Target: FHA domain protein, from Butyrivibrio crossotus: MDSESLNKRGYIEGIRGVYAGYIIELEQGEQLIIGSSGSEANLVIRSDNVSSMHCVITCNGIVGSYIVTDFSKEGTYLSDGTRLSYGNPAIVPANTIVYIGDIENAFKVR
Starting binder, a nanobody numbered sequentially from its first residue: QVQLQESGGGLVQAGGSLRLSCAASGNIFSIRSRGWYRQAPGKEREFVASILRTGIKIYADSVKGRFTISRDNAKNTVYLQMNSLKPEDTAVYYCAVLTRPDLPPRIRPDYWGQGTQVTVSS

This is the structural model for those sequences.
Amino acid sequence: MDSESLNKRGYIEGIRGVYAGYIIELEQGEQLIIGSSGSEANLVIRSDNVSSMHCVITCNGIVGSYIVTDFSKEGTYLSDGTRLSYGNPAIVPANTIVYIGDIENAFKVR
Amino acid sequence: QVQLQESGGGLVQAGGSLRLSCAASGNIFSIRSRGWYRQAPGKEREFVASILRTGIKIYADSVKGRFTISRDNAKNTVYLQMNSLKPEDTAVYYCAVLTRPDLPPRIRPDYWGQGTQVTVSS
């Protein structure tokens, strides 16, 4: 792995739910699409509280920040209690916990 | 039907490196993710790493920073580069494939290789 591909990477840690204890590595330009349908999402959580295409997480191009965009019925929530606005990209700083639908599906953007 | 063949296991001293390979054949267009699991004696098989069709990589926390998954799509082969090996990495390593939209690490893979032994001595 060359030094250019190591720069500007994002890391998303599963802290609760089916991905607890696992780290997802995102390169710049990659989209983590979380949802309950494998035809629409590339990270699948099968839950009644997760929309088929629930949210998209990308790197902000600067280590330590992320763009999270909600497309759900149930909501995408930040650790401060904020519910993200539907369809509006949000800049989310490192160490924020992102909840997918409810508290049982939680990821920490690192 | 997907067939998987691992290679690259062996005996290595602690701190050393190994590279595992897994070639896939058969109905390879159905593959949604490819990955690695391991099983030490007396322990449950555990997830190590996977690479999704889109290229996104997932690692168990215990190996992040030491192990790197990669692929060569032209050869239908996935690799696991294992650096800074420790005796607790000793296990049989299994290549695994999901052909359904469900994804590792908590979803049972559809197909497994025969396994390759990795032994890390002190």
């Amino acid at each position: 792995m060359d030094s250019e591909s190591l720069n500007k990477r994002g890391y998303i840690e599963g802290i609760r739910g089916v991905y607890a204890g696992y780290i997802i590595e995102l390169e710049q330009g990659e989209q983590l699409i979380i949802g309950s349908s494998g035809s629409e999402a590339n990270l699948v959580i099968r839950s009644d509280n997760v929309s088929s295409m629930h949210c998209v997480i990308t790197c902000n191009g600067i280590v330590g920040s992320y763009i999270v965009t909600d497309f759900s019925k149930e909501g995408t929530y930040l650790s401060d209690g904020t519910r993200l606005s539907y369809g509006n990209p949000a800049i989310v700083p490192a160490n924020t916990i992102v909840y997918i639908g409810d508290i049982e599906n939680a990821f920490k953007v690192r | 039907q997907v067939q998987l063949q691992e290679s690259g296991g062996g005996l290595v001293q602690a701190g050393g490196s190994l590279r595992l390979s897994c070639a896939a054949s058969g109905n390879i267009f159905s593959i949604r993710s490819r990955g690695w699991y391991r099983q030490a004696p007396g322990k449950e098989r555990e997830f190590v790493a996977s690479i999704l069709r889109t290229g996104i990589k997932i690692y168990a926390d215990s190996v992040k920073g030491r192990f790197t998954i990669s692929r060569d799509n032209a050869k239908n082969t996935v690799y696991l580069q294992m650096n800074s090996l420790k005796p607790e990495d000793t296990a049989v390593y299994y290549c695994a494939v999901l052909t359904r939209p469900d994804l590792p690490p908590r979803i049972r893979p559809d197909y497994w290789g025969q396994g390759t032994q990795v032994t890390v001595s002190s």

Structures and binding outcomes alike are computed here, not measured, so experiments could tell a different story.

## Round 1: I56Y + L103F

The template is the starting binder. Two changes go in together. In CDR2, I56 lies against target L26, E30 and L32. In CDR3, L103 only grazes target Y19, N42, L43 and V44. Both become aromatic.

In silico, the I56Y + L103F variant's predicted affinity declines sharply relative to the template, which stays as it is. The model settles on no reliable placement for either new side chain, so there are no new contacts to read. The extra size of the rings may be hard to accommodate, but the pair leaves open which change does the harm.

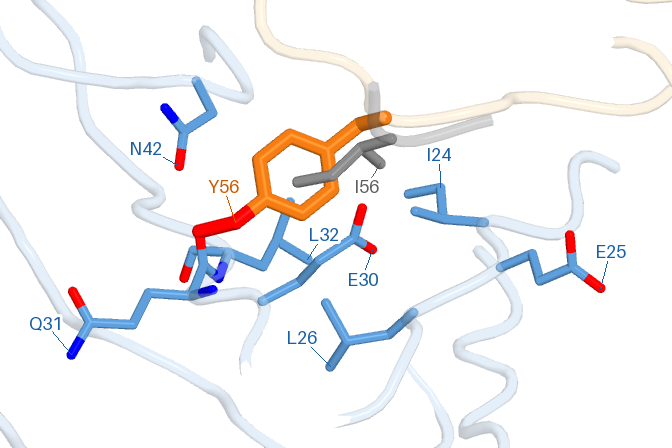
I56Y in close-up, with the old side chain gray, the new one orange and target residues, including L26, E30 and L32, blue. In every panel, a dashed line is a polar contact in that particular model; a bond that most other predictions lack is treated as absent in the text.

## Round 2: L98F

L98 sits in CDR3 and has no lasting contact with the target. The change swaps one greasy side chain for a larger, aromatic one.

With L98F, the binder is predicted to hold the target about as firmly as before, and the template is kept. F98 finds no lasting contact either. Elsewhere, binder R106 picks up a hydrogen bond to target Y22 but no longer rests on V18, and binder Y59 loses its packing against E25. A position that doesn't touch the target probably has little direct say in binding.

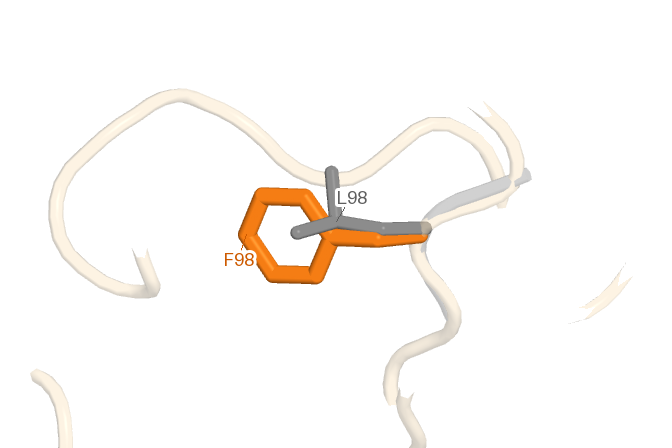
L98F in close-up, where no target residue is close enough to be drawn.

## Round 3: I58H + L103V

I58, in CDR2, presses against target I24. L103, in CDR3, has the same light brush with Y19, N42, L43 and V44 as before. One change brings in a polar ring, the other trims a greasy side chain.

In comparison to the template, the binder carrying I58H + L103V shows a large predicted loss of affinity for the target, so neither change is carried forward. No trustworthy pose emerges for H58 or V103. Polar histidine is plausibly a poor partner for greasy I24, though the effect of L103V can't be separated out.

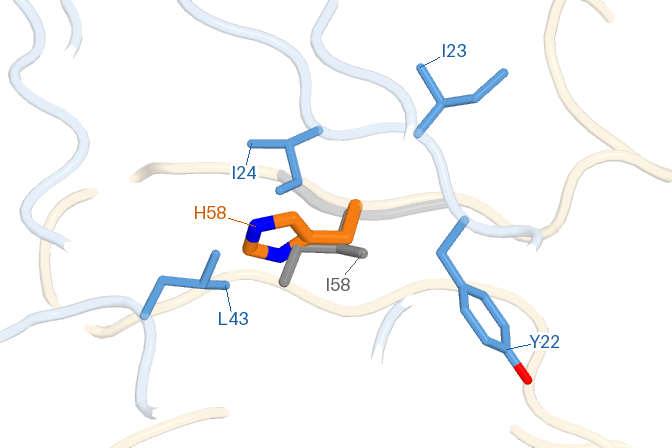
I58H, with the variant laid onto the earlier design's pose, near target Y22, I23, I24 and L43.

## Round 4: I107E

I107 is near the end of CDR3 and makes no lasting contact with the target. The change replaces a greasy side chain with a negatively charged one.

Variant I107E, predicted target affinity versus the template: higher. It becomes the new template. E107 itself still has no steady partner on the target. Nearby, binder P104 now leans on target V18, while R106 lets go of that same residue. This trade doesn't explain the gain.

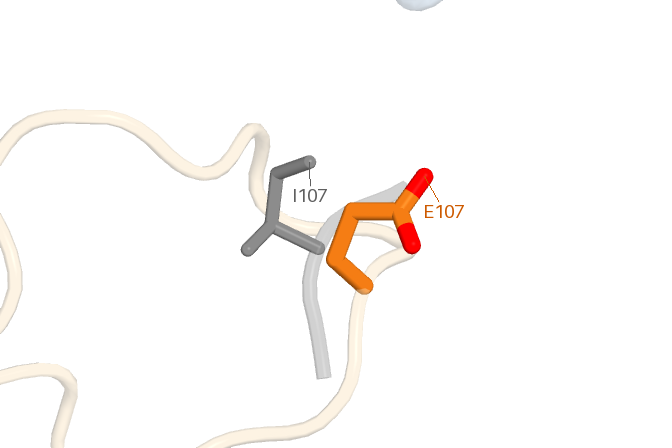
I107E in close-up, where no target residue is close enough to be drawn.

## Round 5: R32S + G55E + R106Y

Three loops change at once. R32, in CDR1, skims target G38. G55, in CDR2, comes lightly near E30. R106, in CDR3, does more: its side chain hydrogen-bonds to the backbone of target V18 and A20 and rests on Y22.

Binding by the R32S + G55E + R106Y variant is predicted to trail far behind that of the template, which stands. S32 touches nothing steadily. Y106 keeps a hydrogen bond to the backbone of V18 and lies against V18, Y19 and Y22, but binder P101 loses G38 and P105 loses Y22. E55 remains beside E30, where two negative charges may repel each other. The three changes are not separated.

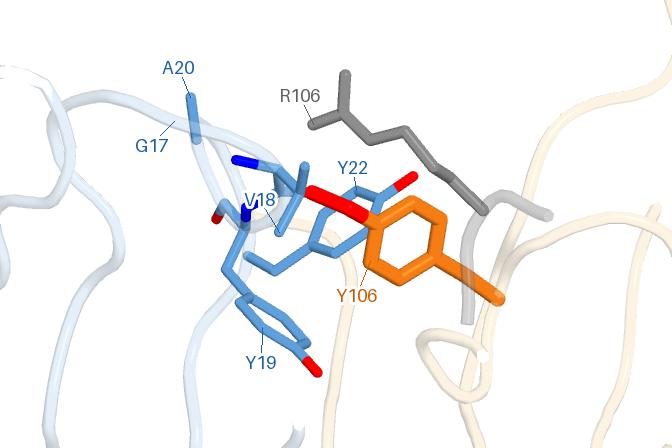
R106Y in close-up, with target G17, V18, Y19, A20 and Y22.

## Round 6: T54E + I58A

Both changes are in CDR2. T54 lightly meets target E30 and N42, while I58 rests against Y22 and I24. One position gains a negative charge and the other shrinks to a small side chain.

The outcome of T54E + I58A for engagement of the target is a predicted loss, and the template is unchanged. E54 has the same light contacts as T54. A58 still reaches I24 but not Y22. Binder D61 gains a salt bridge with target R110, while P105 loses Y22 and R106 loses its hydrogen bond to the backbone of V18. Alanine's smaller size probably leaves less greasy contact, though T54E may share the blame.

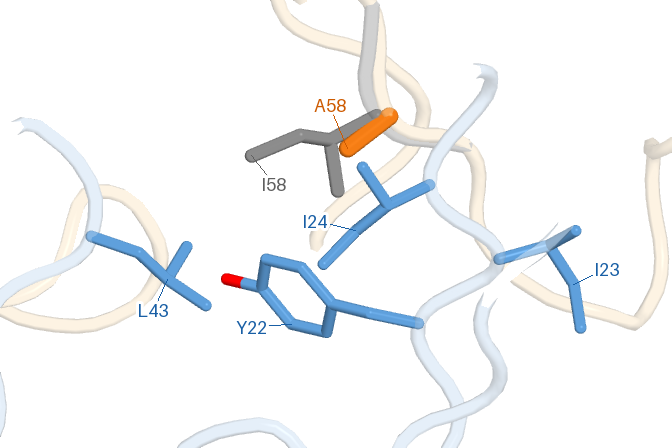
I58A in close-up, with target Y22, I23, I24 and L43.

## Round 7: G55Y

G55 returns, this time alone. This CDR2 glycine has no side chain and comes only lightly near target E30. The change puts a large aromatic ring there.

In silico, the G55Y variant's predicted affinity declines sharply relative to the template, so glycine stays. Y55 has the same faint contact with E30, and binder R106 even gains a hydrogen bond to target Y22. The contacts don't account for so large a drop; the added bulk is one possible cause.

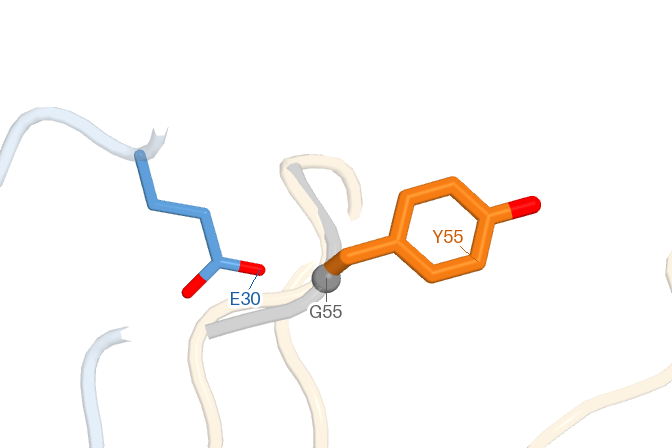
G55Y in close-up, with target E30.

## Round 8: P104V + R106H

Both changes are in CDR3. P104 rests on target V18 and Y19. The side chain of R106 hydrogen-bonds to the backbone of V18 and A20 and lies over Y22.

With P104V + R106H, the binder is predicted to hold the target more firmly, and both changes join I107E in the new template. V104 keeps Y19, and H106 settles on V18 and Y19. Binder E107 now forms a salt bridge with target R46, taking over from D102, which loses both its salt bridge and its packing there. The opposite charges of E107 and R46 suit each other, but one salt bridge has replaced another, so the source of the gain remains unclear.

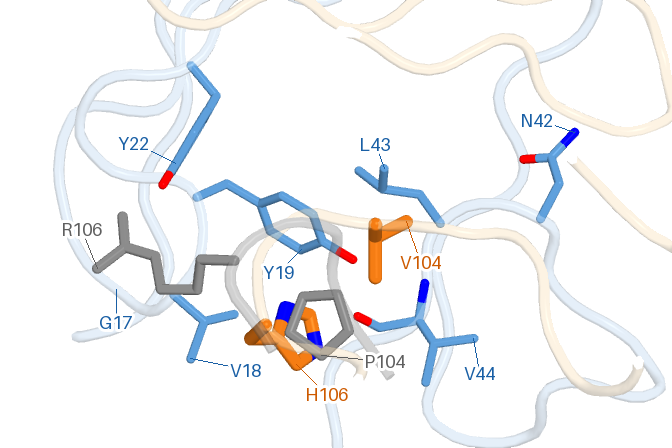
P104V and R106H in close-up, with target residues including V18, Y19, Y22 and L43.

## Round 9: I58S + Y59H

These CDR2 neighbors lie along a target strand. I58 covers target I24. Y59 shares a backbone-to-backbone hydrogen bond with I23 and rests on E25.

In comparison to the template, the binder carrying I58S + Y59H shows a large predicted loss of affinity for the target, and the template stays. S58 still touches I24. H59 keeps the backbone bond, lies against I23 and E25, and adds a hydrogen bond to E25. Binder K64 leaves target Y11 and ends up near R110, another positive charge. Small, polar serine is probably a weaker match for I24 than isoleucine, but the two changes can't be told apart.

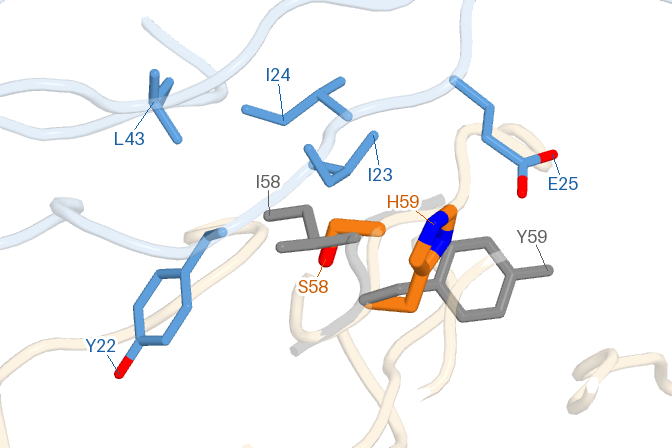
I58S and Y59H in close-up, with target Y22, I23, I24, E25 and L43.

## Round 10: I56L + V104G

I56, in CDR2, contacts target L26, E30 and L32. V104, in CDR3, rests on Y19. The first change keeps a greasy side chain but alters its shape; the second removes the side chain.

Variant I56L + V104G, predicted target affinity versus the template: lower. Neither change is kept. L56 shifts to I24, giving up all three earlier partners, and G104 merely skims Y19 and V44. Around them, binder L103 meets R46, P105 meets L43, and H106 hydrogen-bonds to Y19. Glycine has no side chain with which to cover Y19, which may contribute, though the loss could equally come from I56L.

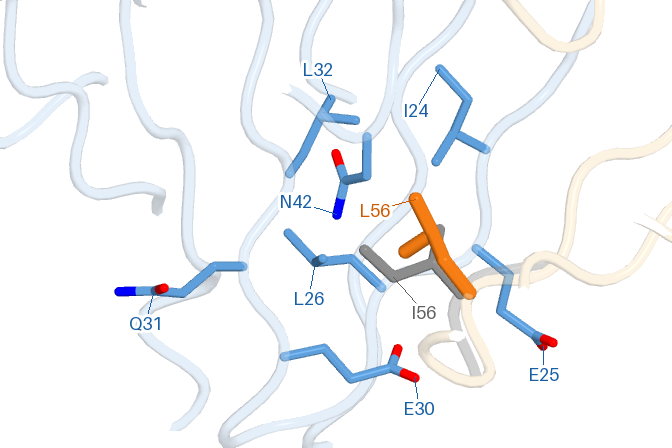
I56L in close-up, with target residues including I24, L26, E30 and L32.

## Round 11: T54H + V104I + H106L

T54, in CDR2, brushes target E30 and N42. In CDR3, V104 rests on Y19, and H106 on V18 and Y19. The changes bring in a polar ring, a slightly larger greasy side chain, and a greasy replacement for histidine.

Binding by the T54H + V104I + H106L variant is predicted to trail far behind that of the template, which remains in place. H54 lies against N42, and L106 keeps V18 and Y19, but I104 has no steady contact. Target R46 swaps its salt bridge with binder E107 for one with D102. Isoleucine's extra size may fit poorly at position 104, yet any of the three changes could be responsible.

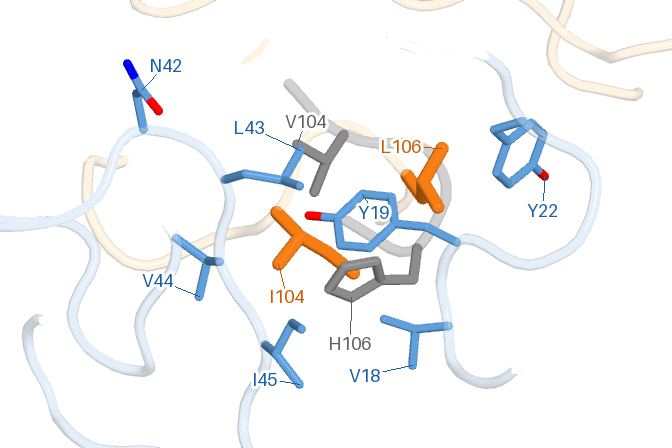
V104I and H106L in close-up, with target residues including V18, Y19, Y22 and V44.

## Round 12: R32N

R32, in CDR1, now hydrogen-bonds through its side chain to the backbone of target G38. The change, made alone, puts a shorter, uncharged side chain there.

The outcome of R32N for engagement of the target is a predicted loss, so arginine stays. N32 has no steady contact. Binder D102 now rests on R46 and V104 on V18, but these additions don't appear to compensate. The shorter asparagine probably can't replace arginine's hydrogen bond.

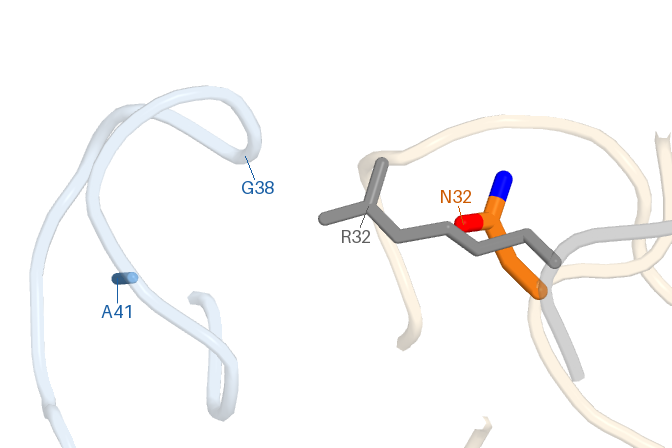
R32N in close-up, with target G38 and A41.

## Round 13: I56R + V104T

I56 still lies over target L26, E30 and L32, and V104 over Y19. The changes place a long, positively charged side chain in CDR2 and a more polar one in CDR3.

In silico, the I56R + V104T variant's predicted affinity declines sharply relative to the template, and both changes are dropped. Neither new residue has a dependable modelled position, so their contacts can't be judged. A charged group is probably unwelcome beside greasy L26 and L32, but V104T may add to the loss.

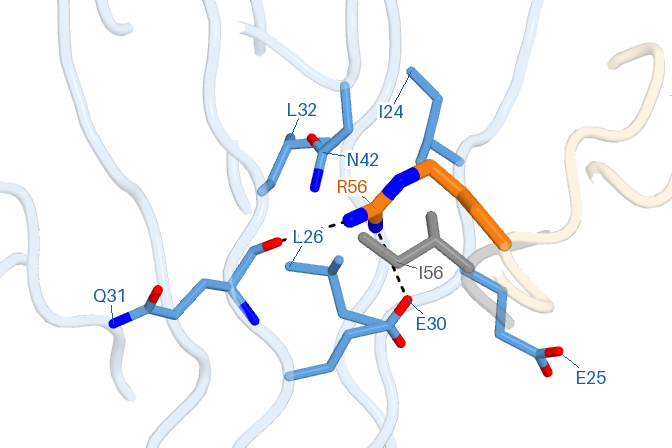
I56R in close-up, with target residues including L26, E30, L32 and N42.

## Round 14: I56Q + Y59N + H106L

I56 contacts target L26, E30 and L32. Y59 shares its backbone bond with I23 and rests on E25. H106 lies on V18 and Y19. The two CDR2 positions become polar amides, while the CDR3 histidine becomes greasy.

With I56Q + Y59N + H106L, the binder is predicted to hold the target far less firmly, and the template is unchanged. Q56 keeps L26 and hydrogen-bonds to N42 and to the backbone of Q31. N59 retains the backbone bond and adds one to E25; L106 meets Y19 and Y22. Binder R32 also rests on G38, and T54 hydrogen-bonds to N42. The new polar contacts evidently don't make up for what is lost, perhaps because Q56 covers less of the greasy surface.

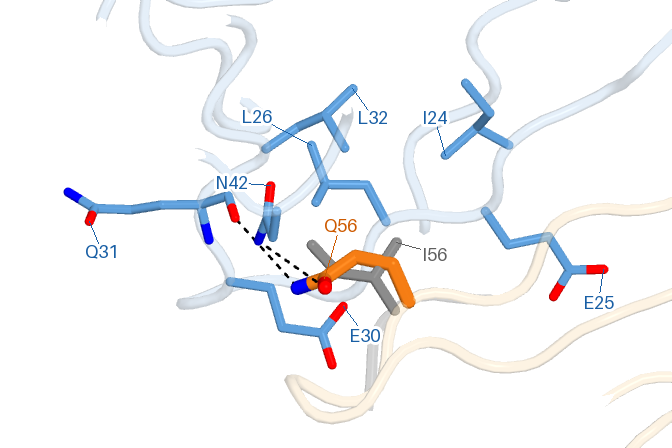
I56Q in close-up, with target residues including L26, E30, Q31 and N42.

## Round 15: R32K + I56V + D102L

R32 hydrogen-bonds to the backbone of target G38, I56 covers L26, E30 and L32, and D102, in CDR3, rests on N42. The changes keep the charge at 32, trim the side chain at 56, and replace an acid with a greasy residue at 102.

In comparison to the template, the binder carrying R32K + I56V + D102L shows a predicted loss of affinity for the target, and nothing is carried forward. K32 has no steady contact, V56 keeps L26 and E30 but loses L32, and L102 touches G38 and N42. Binder Y59 also loses E25. Valine is smaller than isoleucine, which may explain the lost L32 contact, but the overall decline can't be assigned to one change.

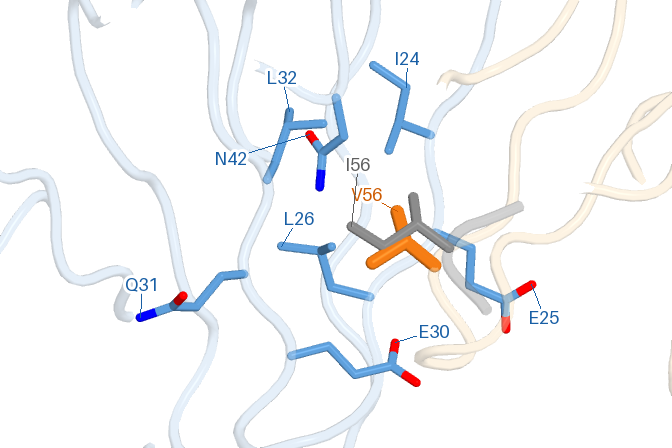
I56V in close-up, with target residues including L26, E30 and L32.

## Round 16: I56V + I58K

Both greasy CDR2 positions change. I56 covers target L26, E30 and L32; I58 covers I24. One is trimmed, and the other becomes long and positively charged.

Variant I56V + I58K, predicted target affinity versus the template: much lower. The template keeps both isoleucines. The model offers no convincing pose for either replacement. Lysine's charge is probably a poor match for greasy I24, although I56V may also contribute.

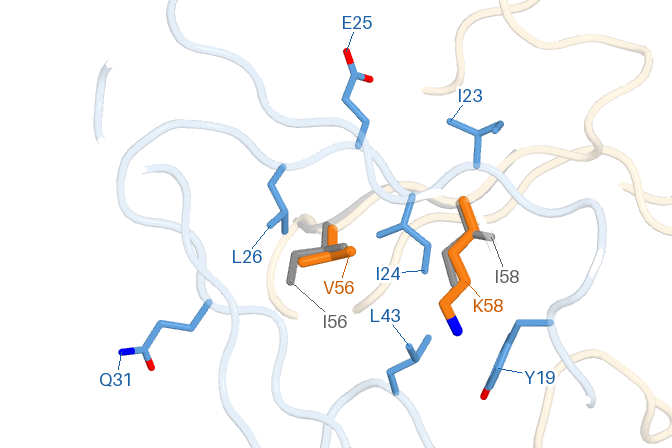
I56V and I58K in close-up, with target residues including I23, I24, E25 and L26.

## Round 17: P105L

P105, in CDR3, rests on target Y19 and Y22. The change, made alone, replaces a rigid greasy residue with a more flexible one.

Binding by the P105L variant is predicted to resemble that of the template, which keeps its proline. L105 stays on Y19 but leaves Y22. Binder Y59 loses E25, and V104 loses Y19. These losses might suggest weaker binding, so the contacts don't explain the near tie; at least the position remains greasy.

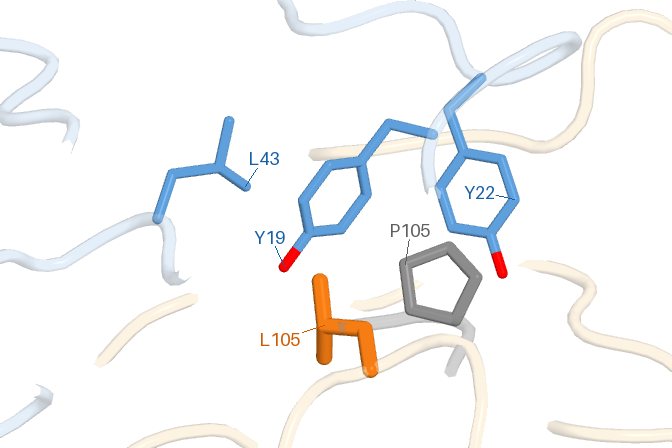
P105L in close-up, with target Y19, Y22 and L43.

## Round 18: D102G + P105I

D102 rests on target N42, and P105 on Y19 and Y22. Both are in CDR3. The first loses its side chain, while the second becomes a different greasy residue.

The outcome of D102G + P105I for engagement of the target is a predicted loss, and the template stands. G102 only skims V44 and R46. I105 keeps both tyrosines, while binder Y59 again loses E25 and V104 loses Y19. The missing side chain at 102 may matter, since I105 preserves the contacts of P105, but the pair isn't separated.

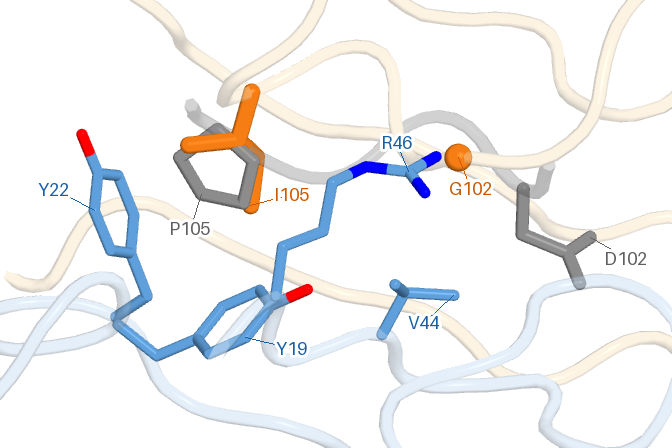
D102G and P105I, with the old binder laid onto the new pose, near target Y19, Y22, V44 and R46.

## Round 19: R32N + R34T + P101K

R32N returns with two companions. In CDR1, R32 hydrogen-bonds to the backbone of target G38, while R34 has no steady contact. In CDR3, P101 grazes G38, V44 and R46.

In silico, the R32N + R34T + P101K variant's predicted affinity improves over the template, and all three changes are adopted. None of the new residues has a steady contact with the target; the one listed gain is binder V104 reaching L43. Since R32N alone is predicted to weaken binding, the benefit presumably depends on R34T, P101K or the combination. The contacts don't show which.

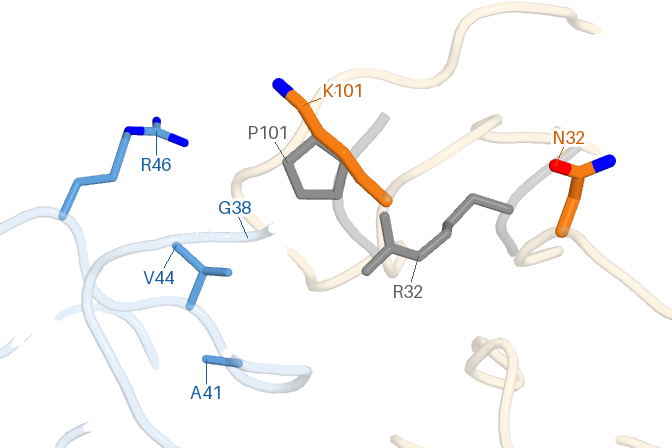
R32N and P101K in close-up, with target G38, A41, V44 and R46.

## After the rounds

The last template is the best design overall, with a predicted affinity far above the start. It carries R32N, R34T, P101K, P104V, R106H and I107E.

Final binder: QVQLQESGGGLVQAGGSLRLSCAASGNIFSINSTGWYRQAPGKEREFVASILRTGIKIYADSVKGRFTISRDNAKNTVYLQMNSLKPEDTAVYYCAVLTRKDLVPHERPDYWGQGTQVTVSS

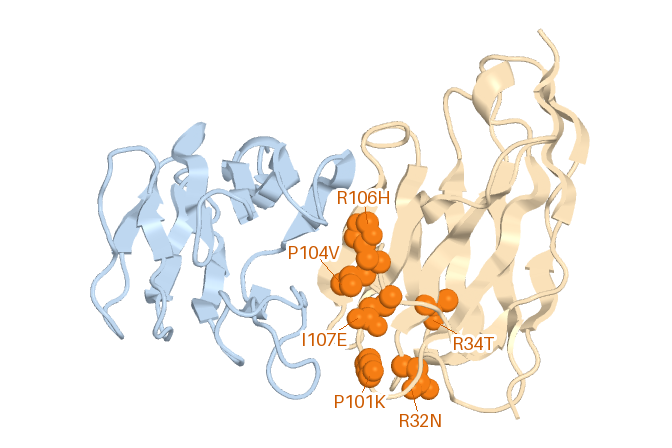
The whole final complex, with the target pale blue, the binder pale orange and the side chains that differ from the start shown as orange spheres.

The predictions favor a binder that lines its CDR2 along the target strand from G21 to L26. Binder K57, Y59 and D61 form backbone-to-backbone hydrogen bonds with target E25, I23 and G21. Between them, I58 covers I24, while I56 covers L26, E30 and L32. Both positions appear to want isoleucine: every replacement tried belongs to a losing variant, whether smaller, polar, charged or, at 56, aromatic. Those changes always come in combinations, so the cost of each remains uncertain. F47 and A60 add contact with Y22.

Position 55 favors glycine. Tyrosine alone brings a large predicted loss, and glutamate belongs to another losing set.

In CDR3, medium-sized greasy residues suit target Y19, Y22 and L43. Valine serves at 104, where glycine, isoleucine and threonine all appear in losing combinations. Proline serves at 105, and leucine does about as well. H106 rests on V18; both variants with leucine there lose, though never with that change alone. An acid at 107 is favored and can pair with positively charged R46, while D102 offers contact with N42.

CDR1 calls for caution. R32N is unfavorable alone yet sits in the best design beside R34T and P101K, so these positions are best judged together. Above all, the predictions advise against putting charge or polarity at 56 and 58, or bulk at 55.